Student: The target is CdiI from Gammaproteobacteria: MSSQPTLEEWNFQVLMLIQALVGAISANFRMIALLWDGDEWVLRFYLEESNEEDVEEIEDVVCQYTAYQGSSLRCRSELIVGRERLPGLSEVGRVVYRRRESFDI

The starting antibody Fv, with each chain numbered sequentially, is: VH: QVQLVQSGAEVKKPGASVKVSCKASGYNFTSFKMNWMRQAPGQGLEWMGWIIAKRSGIKYADKFQGRVTFTLDTSISTAYMELSRLRSDDTAVYYCARQDPELGGALDYWGQGTLVTVSS VL: DVVMTQSPLSLPVTLGQPASISCRSSQSLVDLLGKTRLHWYLQKPGQSPQLLIYKGSERASGVPDRFSGSGSGTDFTLKISRVEAEDVGVYYCMQSRQIPYTFGQGTKLEIK

Predicted starting complex, target first:
């Protein structure tokens, strides 16, 4: 059973993800977060609607992110599509991007 | 009608460089990745990398990192591949191909190929 | 790297008979939308490759319906229901799930 990553490990992973995201984010991206699930890093992407070009961008981001670090990195990606209310910033690992949204009441 | 037209065959000596062009027409050049492949005589296809003007994106296959350079001239819808420090085993037909994300990243249109021969 | 393995590498076929080509990947080719990132190309003698099938089973524009693709995850098949003379060439599978993009070794289809 893996322990929680250190603060230094979290900071490094966040930096690597931010570097990979440069130029990749479209208006369809709602939120991007980095998580640790107890076994591996999780790159979670929230999109407003399904879009094959944006999914290709996500795959490129994940590829770049892993390329910075070498073959020992364990990670996966997750995609959430929809207009449902997003988790709060403190409710999911480290949020690296959050689109400015208007809420309907 | 999408068209990719490549520059003509080249004969080079070991240690030289070659620059192959690929002129695109019939689509929005800046919105699609342009991929480069090569095929040695009697052999299969080998991916070299891709470039896209949108977001200034570029990727090289590790095998070619440090020897290959992709560039674009968006004013004439033309992609370029330059391979330096040529060796005899770089003799191949070089292809450009457009990548369409709506087709799951398939290479839907290919140039006619450019033969590069490296010999002493 | 994702290794793509084709079989057979040589496929002599009698005109009018069916043909089948197998492609296996060393990793799943399913993307985040559940779509298969496996494509089939035909390279006719002296020509550039041309797209036949994308996303595992979708025919490209202008491709006859005698060509069909199937499979799941790591095992894929291209079928030709009735081989014609114009089908001669080398067939390649290719994955675009992750870089480097990789091709199978090719299957040379010939008329007996």
């Amino acid at each position: 059973m893996s322990s929680q990553p250190t603060l230094e490990e979290w900071n490094f992973q966040v930096l690597m993800l931010i570097q990979a995201l440069v130029g990749a984010i479209s208006a369809n991206f709602r939120m991007i977060a980095l998580l640790w699930d107890g076994d591996e890093w999780v790159l979670r992407f929230y999109l407003e609607e399904s879009n094959e070009e944006d999914v290709e961008e996500i795959e490129d981001v994940v590829c770049q992110y892993t390329a910075y670090q070498g073959s020992s990195l364990r990670c996966r990606s997750e995609l959430i599509v929809g207009r449902e209310r997003l988790p709060g910033l403190s409710e999911v690992g480290r949020v690296v991007y959050r689109r400015r949204e208007s809420f309907d009441i | 009608q999408v068209q990719l037209v490549q520059s003509g065959a080249e004969v080079k000596k070991p240690g030289a460089s070659v620059k192959v062009s690929c002129k695109a027409s019939g689509y929005n050049f800046t919105s699609f990745k342009m991929n480069w492949m090569r095929q040695a005589p009697g052999q299969g296809l080998e991916w070299m990398g891709w470039i896209i003007a949108k977001r200034s994106g570029i990727k090289y296959a590790d095998k070619f990192q440090g020897r290959v350079t992709f560039t674009l001239d968006t004013s004439i819808s033309t992609a370029y591949m330059e391979l330096s420090r040529l060796r005899s085993d770089d003799t191949a037909v070089y292809y450009c191909a457009r990548q369409d994300p709506e087709l799951g990243g398939a290479l839907d249109y290919w140039g006619q190929g450019t033969l590069v021969t490296v010999s002493s | 790297d994702v290794v793509m393995t084709q079989s057979p590498l040589s496929l002599p076929v009698t005109l009018g008979q069916p043909a089948s080509i197998s492609c296996r990947s060393s990793q799943s080719l399913v993307d985040l939308l559940g779509k298969t990132r496996l494509h089939w190309y035909l390279q006719k003698p002296g020509q550039s490759p041309q797209l036949l099938i994308y996303k595992g089973s979708e025919r490209a524009s202008g491709v006859p319906d005698r060509f069909s693709g199937s499979g799941s995850g790591t095992d894929f098949t291209l079928k030709i229901s009735r081989v014609e003379a114009e089908d001669v060439g080398v067939y390649y599978c290719m994955q675009s799930r992750q870089i480097p993009y990789t091709f199978g070794q090719g299957t040379k289809l010939e008329i007996k």

Tutor: Every structure and binding outcome we discuss is computed, not measured.

Student: How would you class leucine in place of heavy Arg55, arginine in place of heavy Pro101 and aspartate in place of light Leu32: stronger, weaker or unchanged?

Tutor: Predicted to be far weaker. Arg55 loses its salt bridge to target Glu57, and a charge replaces the leucine lying against target Ile58, Ser77 and Leu79. Either could hurt, but the new contacts are uncertain.

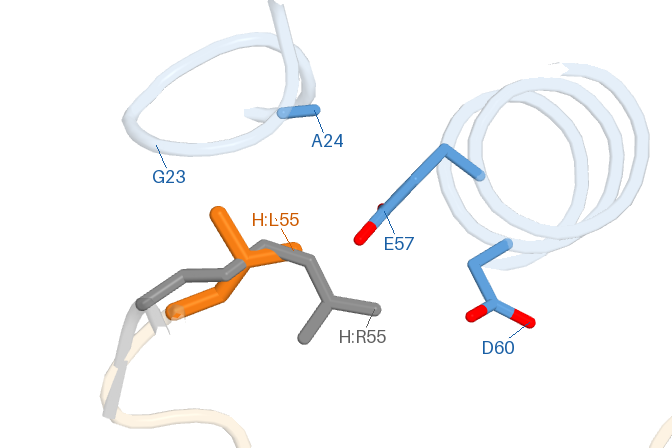
Leucine (orange) in place of heavy Arg55 (gray), overlaid on the earlier pose near target Gly23 and Glu57 (blue). Throughout, dashed lines are the polar contacts of just the one model drawn; some don't hold up in repeat predictions, and the text doesn't count them.

Student: Characterise asparagine in place of heavy Arg55, tyrosine in place of heavy Lys59 and leucine in place of light Arg97.

Tutor: Unfavourable: predicted binding suffers. The original residues bond to target Glu57, Gln64 and Glu59, respectively. No reliable pose emerges, but shedding three positive charges probably suits this acidic surface poorly.

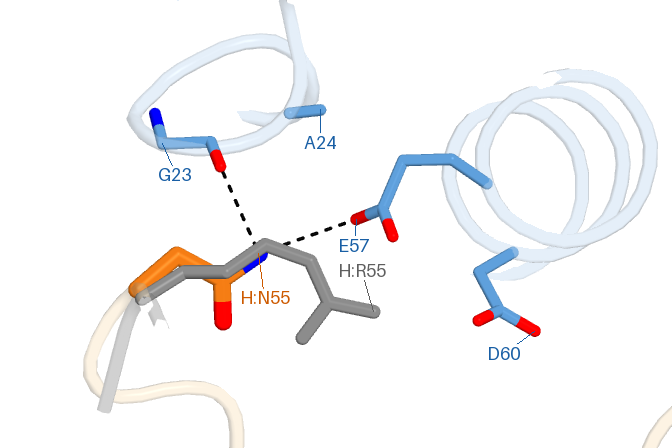
Asparagine in place of heavy Arg55, near target Glu57 and Asp60.

Student: Do valine in place of heavy Pro101, glycine in place of light Asp31 and asparagine in place of light Arg37 damage the interface?

Tutor: Yes, binding is expected to suffer. Pro101 rests on target Glu53, while the other two only graze the target. The variant's placement is too uncertain to explain why.

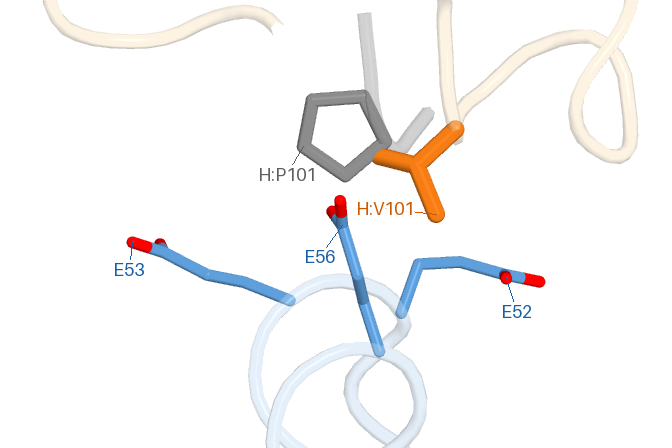
Valine in place of heavy Pro101, near target Glu52, Glu53 and Glu56.

Student: Do we lose affinity with light-chain valine in place of Leu32, phenylalanine in place of Leu33 and tyrosine in place of Lys55?

Tutor: Yes, predicted affinity falls. Both leucines meet target Leu79, and Lys55 pairs with target Glu52. Altered shape or lost charge could matter, though the new arrangement is unresolved.

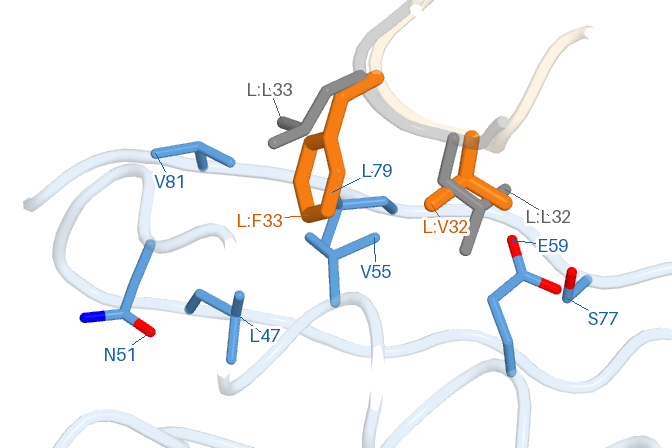
Valine and phenylalanine in place of light Leu32 and Leu33, overlaid on the earlier pose near target Val55 and Leu79.

Student: Stronger, weaker or unchanged: alanine in place of heavy Arg55, valine in place of both heavy Leu103 and light Leu33, and isoleucine in place of light Leu32?

Tutor: Computed to be weaker, without a dependable pose. Leu103 only brushes target Glu52, so losing Arg55's salt bridge or reshaping the light-chain leucines seems a likelier cause.

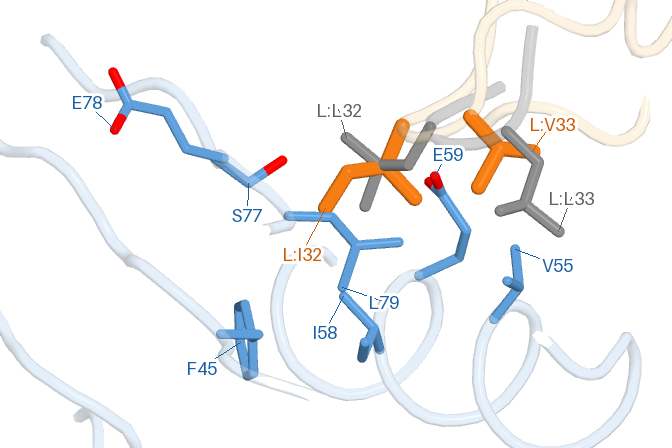
Isoleucine and valine in place of light Leu32 and Leu33, near target Val55, Ile58 and Leu79.

Student: What is the effect of glycine in place of heavy Pro101, glutamine in place of heavy Glu102 and leucine in place of light Asp31?

Tutor: Very unfavourable for predicted binding, despite removing two negative charges near target glutamates. Glycine might loosen the loop that meets target Glu53, but no trustworthy structure confirms that.

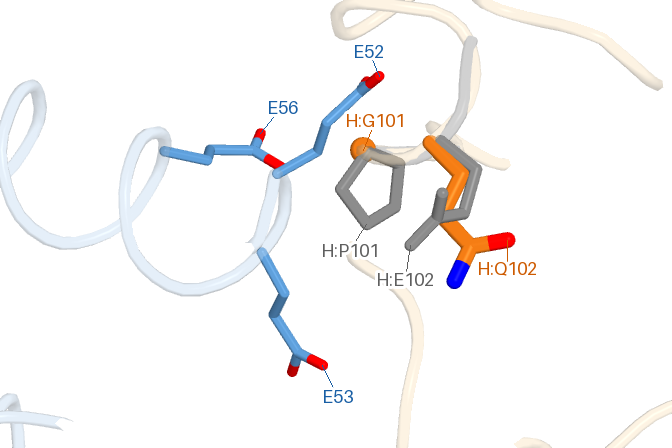
Glycine and glutamine in place of heavy Pro101 and Glu102, overlaid on the earlier pose near target Glu52 and Glu53.

Student: Is the interface harmed by heavy-chain lysine in place of Ile52, phenylalanine in place of Gly57 and leucine in place of Glu102?

Tutor: No, predicted binding improves, and this replaces the starting sequence as the best design so far. Ile52 and Gly57 have no steady partners, whereas Lys52 forms salt bridges with target Glu57 and Asp60, and Phe57 covers target Asp60 and Gln64. Leu102 trades repulsion from target Glu52 for packing against Glu53. Heavy Arg55 gains a hydrogen bond to target Ala20's backbone, while heavy Lys54 and Gln99 lose polar contacts. Added charge pairing and packing plausibly help, but no substitution is isolated.

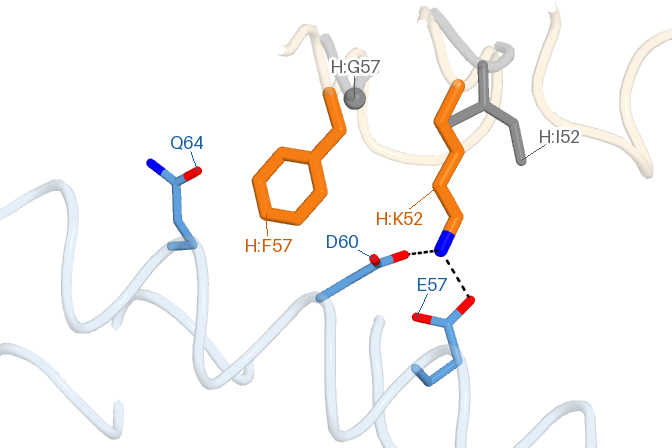
Lysine and phenylalanine in place of heavy Ile52 and Gly57, with the old binder overlaid on the new pose near target Glu57, Asp60 and Gln64.

Student: Does affinity drop with threonine in place of heavy Ile58, glutamate in place of heavy Leu102, asparagine in place of light Thr36 and alanine in place of light Gly56?

Tutor: No, modelled affinity rises, and all four carry forward. Heavy position 102 shifts its packing from target Glu53 to Glu52; the others make no lasting contact before or after. The contacts do not explain the gain: restored Glu102 sits near target Glu53's like charge, and light Arg97 loses its salt bridge.

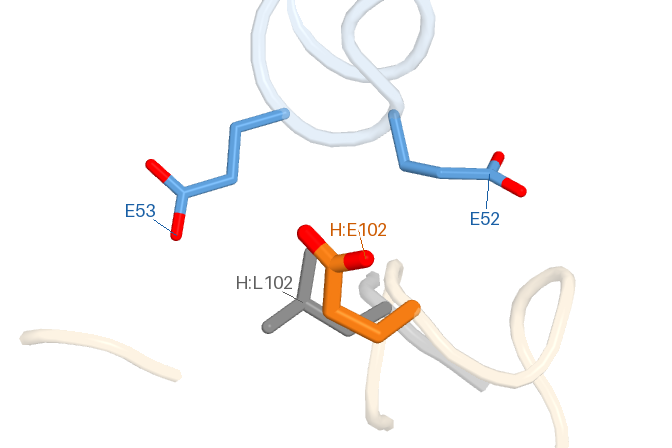
Glutamate in place of heavy Leu102, near target Glu52 and Glu53.

Student: How would you class proline in place of light Ile99 with phenylalanine in place of light Tyr101?

Tutor: A stronger predicted binder, so both join the best design so far. Pro99 touches target Cys63 less than isoleucine does, and neither aromatic residue steadily meets the target. The benefit may be indirect: heavy Gln99 regains its hydrogen bond to target Glu56, and heavy Arg55 replaces heavy Lys59 in bonding to target Gln64.

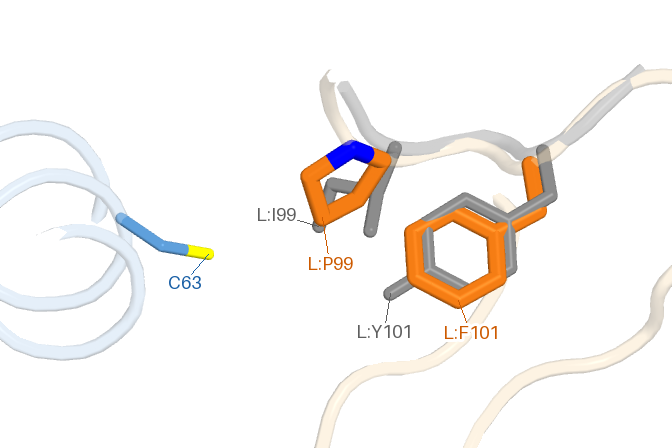
Proline and phenylalanine in place of light Ile99 and Tyr101, with target Cys63.

Student: Characterise light-chain proline in place of Leu32, tyrosine in place of Leu33 and threonine in place of Lys35.

Tutor: Strongly unfavourable for computed binding. Leu32 lies against target Glu78 and Leu79, whereas proline only skims Leu79. Tyr33 adds target Ser50, and light position 35 stays unengaged. Thinner hydrophobic cover may contribute, alongside contacts lost by heavy Gln99 and Pro101.

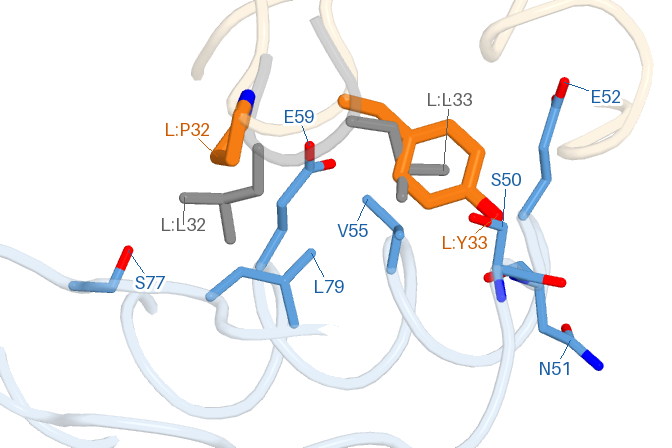
Proline and tyrosine in place of light Leu32 and Leu33, near target Ser50, Val55 and Leu79.

Student: Do tyrosine in place of light Leu32 and threonine in place of light Arg97 damage the interface?

Tutor: Yes, predicted binding suffers. Tyrosine exchanges target Glu78 for Val55, Ile58 and a hydrogen bond to Ser77, while threonine loses a faint contact with target Glu59. The ring's bulk or the missing positive charge may outweigh the added contacts.

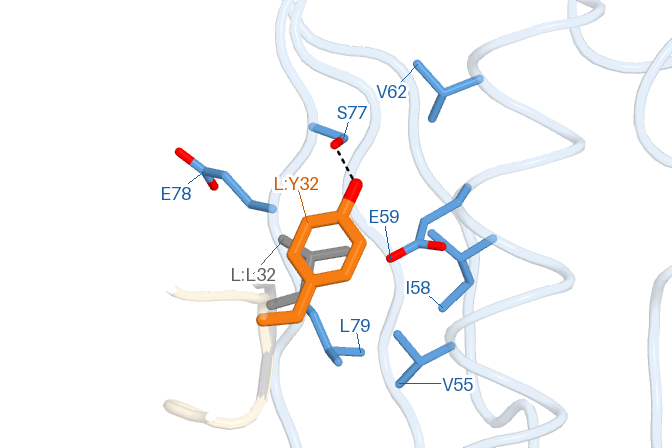
Tyrosine in place of light Leu32, near target Ile58, Ser77 and Leu79.

Student: Do we lose affinity with phenylalanine in place of heavy Lys33, isoleucine in place of heavy Phe57 and glycine in place of light Arg97?

Tutor: Yes, predicted affinity falls sharply. Lys33 pairs with target Asp60, and Phe57 spans target Asp60, Cys63 and Gln64. Replacing both probably weakens the hold on that helix, although the variant cannot be placed reliably.

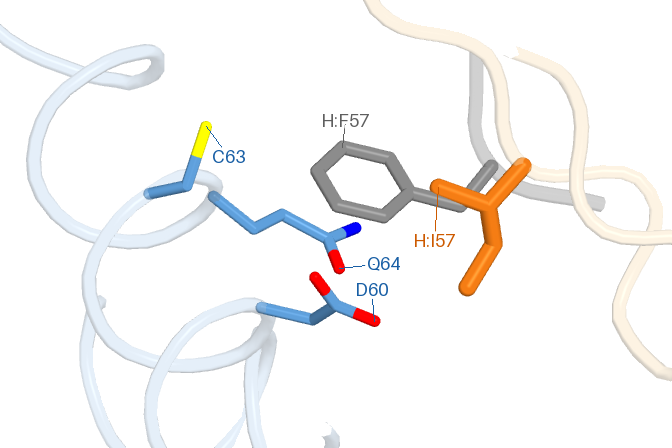
Isoleucine in place of heavy Phe57, overlaid on the earlier pose near target Asp60, Cys63 and Gln64.

Student: Stronger, weaker or unchanged: arginine in place of heavy Lys52, asparagine in place of heavy Phe57 and tyrosine in place of light Phe101?

Tutor: Predicted to be much weaker. Arginine keeps both of lysine's salt bridges, and Tyr101 stays unengaged. Asparagine loses all the ring's packing, making it the most visible suspect.

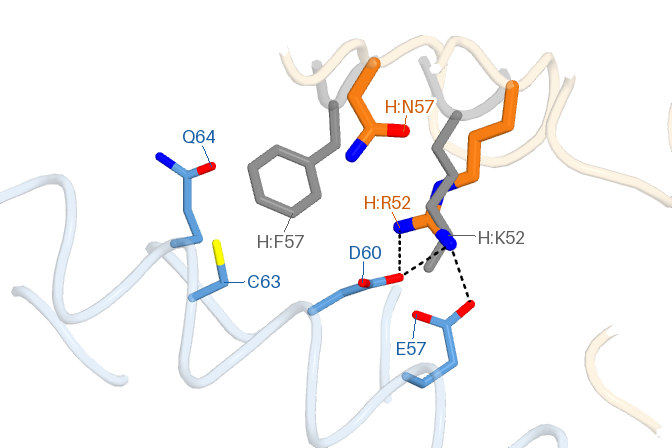
Arginine and asparagine in place of heavy Lys52 and Phe57, near target Glu57, Asp60 and Gln64.

Student: What follows from tyrosine in place of heavy Phe57, asparagine in place of heavy Glu102, phenylalanine in place of light Leu33 and lysine in place of light Arg37?

Tutor: Modelled binding suffers. Tyr57 loses contact with target Cys63, and Asn102 only brushes target Glu52 and Glu53. Those losses may matter, although Phe33 spreads onto target Ser50, Asn51 and Glu52, and Lys37 preserves arginine's salt bridge to target Glu59.

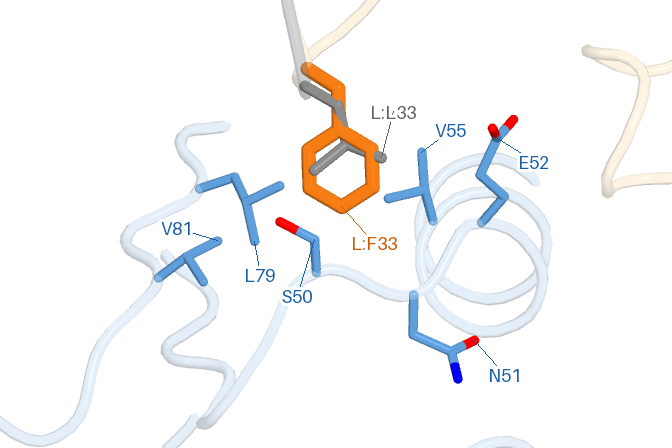
Phenylalanine in place of light Leu33, near target Ser50, Val55 and Leu79.

Student: Is the interface harmed by arginine in place of both heavy Lys52 and light Leu33, with alanine in place of light Lys35?

Tutor: Yes, predicted binding suffers greatly. Arg52 retains the salt bridges, and light position 35 remains unengaged. Arg33 bonds to target Ser50 and Glu52 but abandons Leu79, suggesting that polar contacts substitute poorly for hydrophobic packing here. Heavy Lys33, Gln99 and Pro101 also lose contacts.

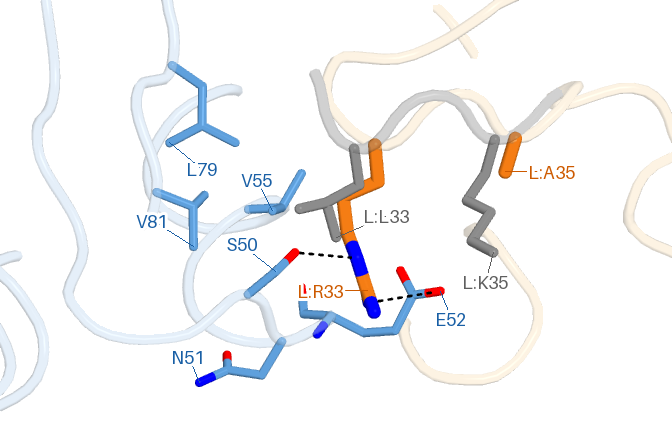
Arginine and alanine in place of light Leu33 and Lys35, with target Ser50, Glu52 and Leu79.

Student: Does affinity drop with valine in place of heavy Pro101, glycine in place of light Leu33 and aspartate in place of light Lys35?

Tutor: Yes, computed affinity falls. Valine keeps proline's partners and adds target Glu52. Glycine, however, gives up packing against target Val55 and Leu79, and Asp35 brings negative charge near target Glu52. Both are plausible costs.

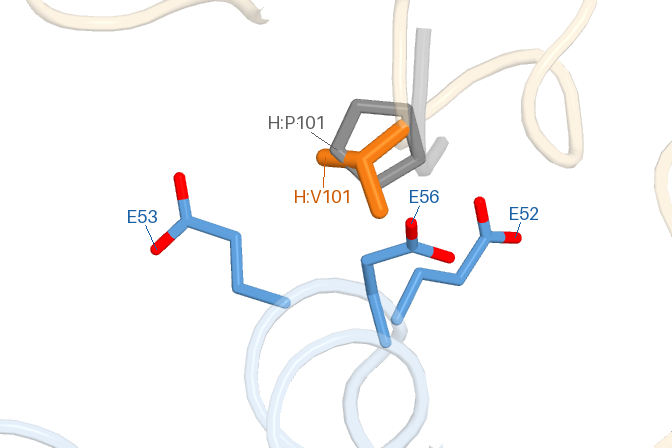
Valine in place of heavy Pro101, near target Glu52, Glu53 and Glu56.

Student: How would you class histidine in place of heavy Arg55 with aspartate in place of light Arg97?

Tutor: A weaker predicted binder. Histidine keeps contact with target Gly23 but loses Ala24, the Glu57 salt bridge and the hydrogen bonds to Ala20 and Gln64, probably lacking arginine's reach and charge. Asp97 loses the marginal contact with target Glu59.

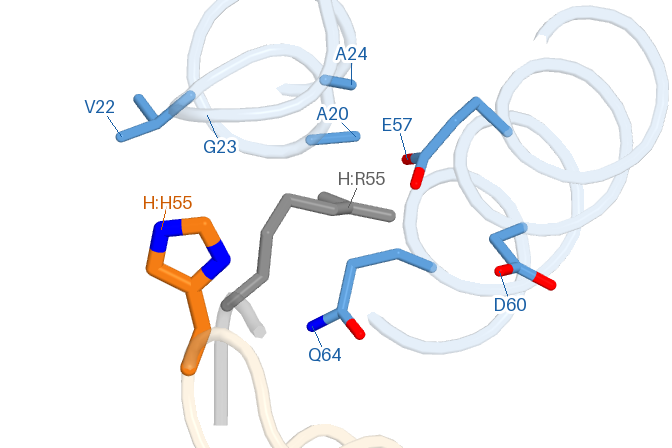
Histidine in place of heavy Arg55, near target Ala20, Gly23, Glu57 and Gln64.

Student: Characterise heavy-chain leucine in place of Trp50 with isoleucine in place of both Arg55 and Lys59.

Tutor: Unfavourable for predicted binding. Leu50 loses a slight contact with target Asp60, and Ile59 retains target Cys63. Ile55 merely grazes target Val22 and Gln64, so losing arginine's polar network is a likely cause.

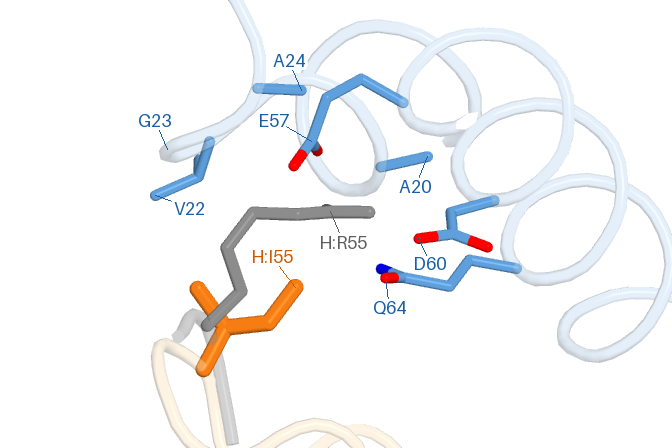
Isoleucine in place of heavy Arg55, near target Val22, Glu57 and Gln64.

Student: Which design is best overall?

Tutor: The one carrying heavy Lys52, Phe57 and Thr58 with light Asn36, Ala56, Pro99 and Phe101. It is predicted to bind far better than the start, with moderate confidence in its interface: VH: QVQLVQSGAEVKKPGASVKVSCKASGYNFTSFKMNWMRQAPGQGLEWMGWIKAKRSFTKYADKFQGRVTFTLDTSISTAYMELSRLRSDDTAVYYCARQDPELGGALDYWGQGTLVTVSS VL: DVVMTQSPLSLPVTLGQPASISCRSSQSLVDLLGKNRLHWYLQKPGQSPQLLIYKASERASGVPDRFSGSGSGTDFTLKISRVEAEDVGVYYCMQSRQPPFTFGQGTKLEIK

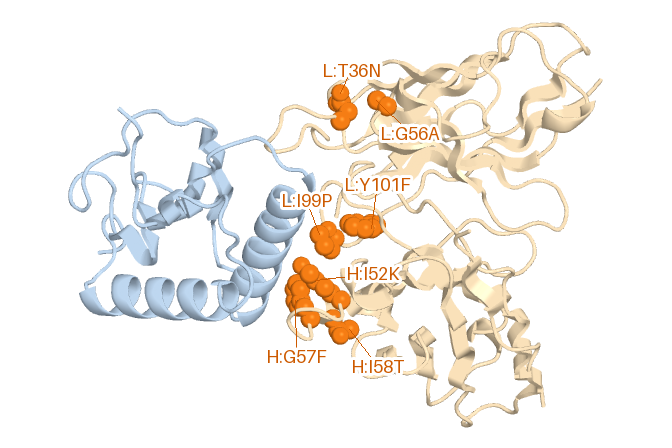
The final complex, with the target pale blue, the binder pale orange and side chains differing from the start as orange spheres.

Student: What does this target want from a binder?

Tutor: The predictions favour positive side chains facing its acidic helix: heavy Lys33, Lys52 and Arg55 around target Glu57 and Asp60, with light Arg37 at target Glu59 and light Lys55 at target Glu52. They also favour packing from heavy Phe57 across target Asp60, Cys63 and Gln64, heavy Pro101 against target Glu53 and Glu56, and light Leu32 and Leu33 around target Leu79.

They discourage removing those charges, replacing heavy Phe57, or making the two leucines bulkier, smaller or charged, even when that adds contacts. Because the substitutions come in groups, each positional preference remains an inference.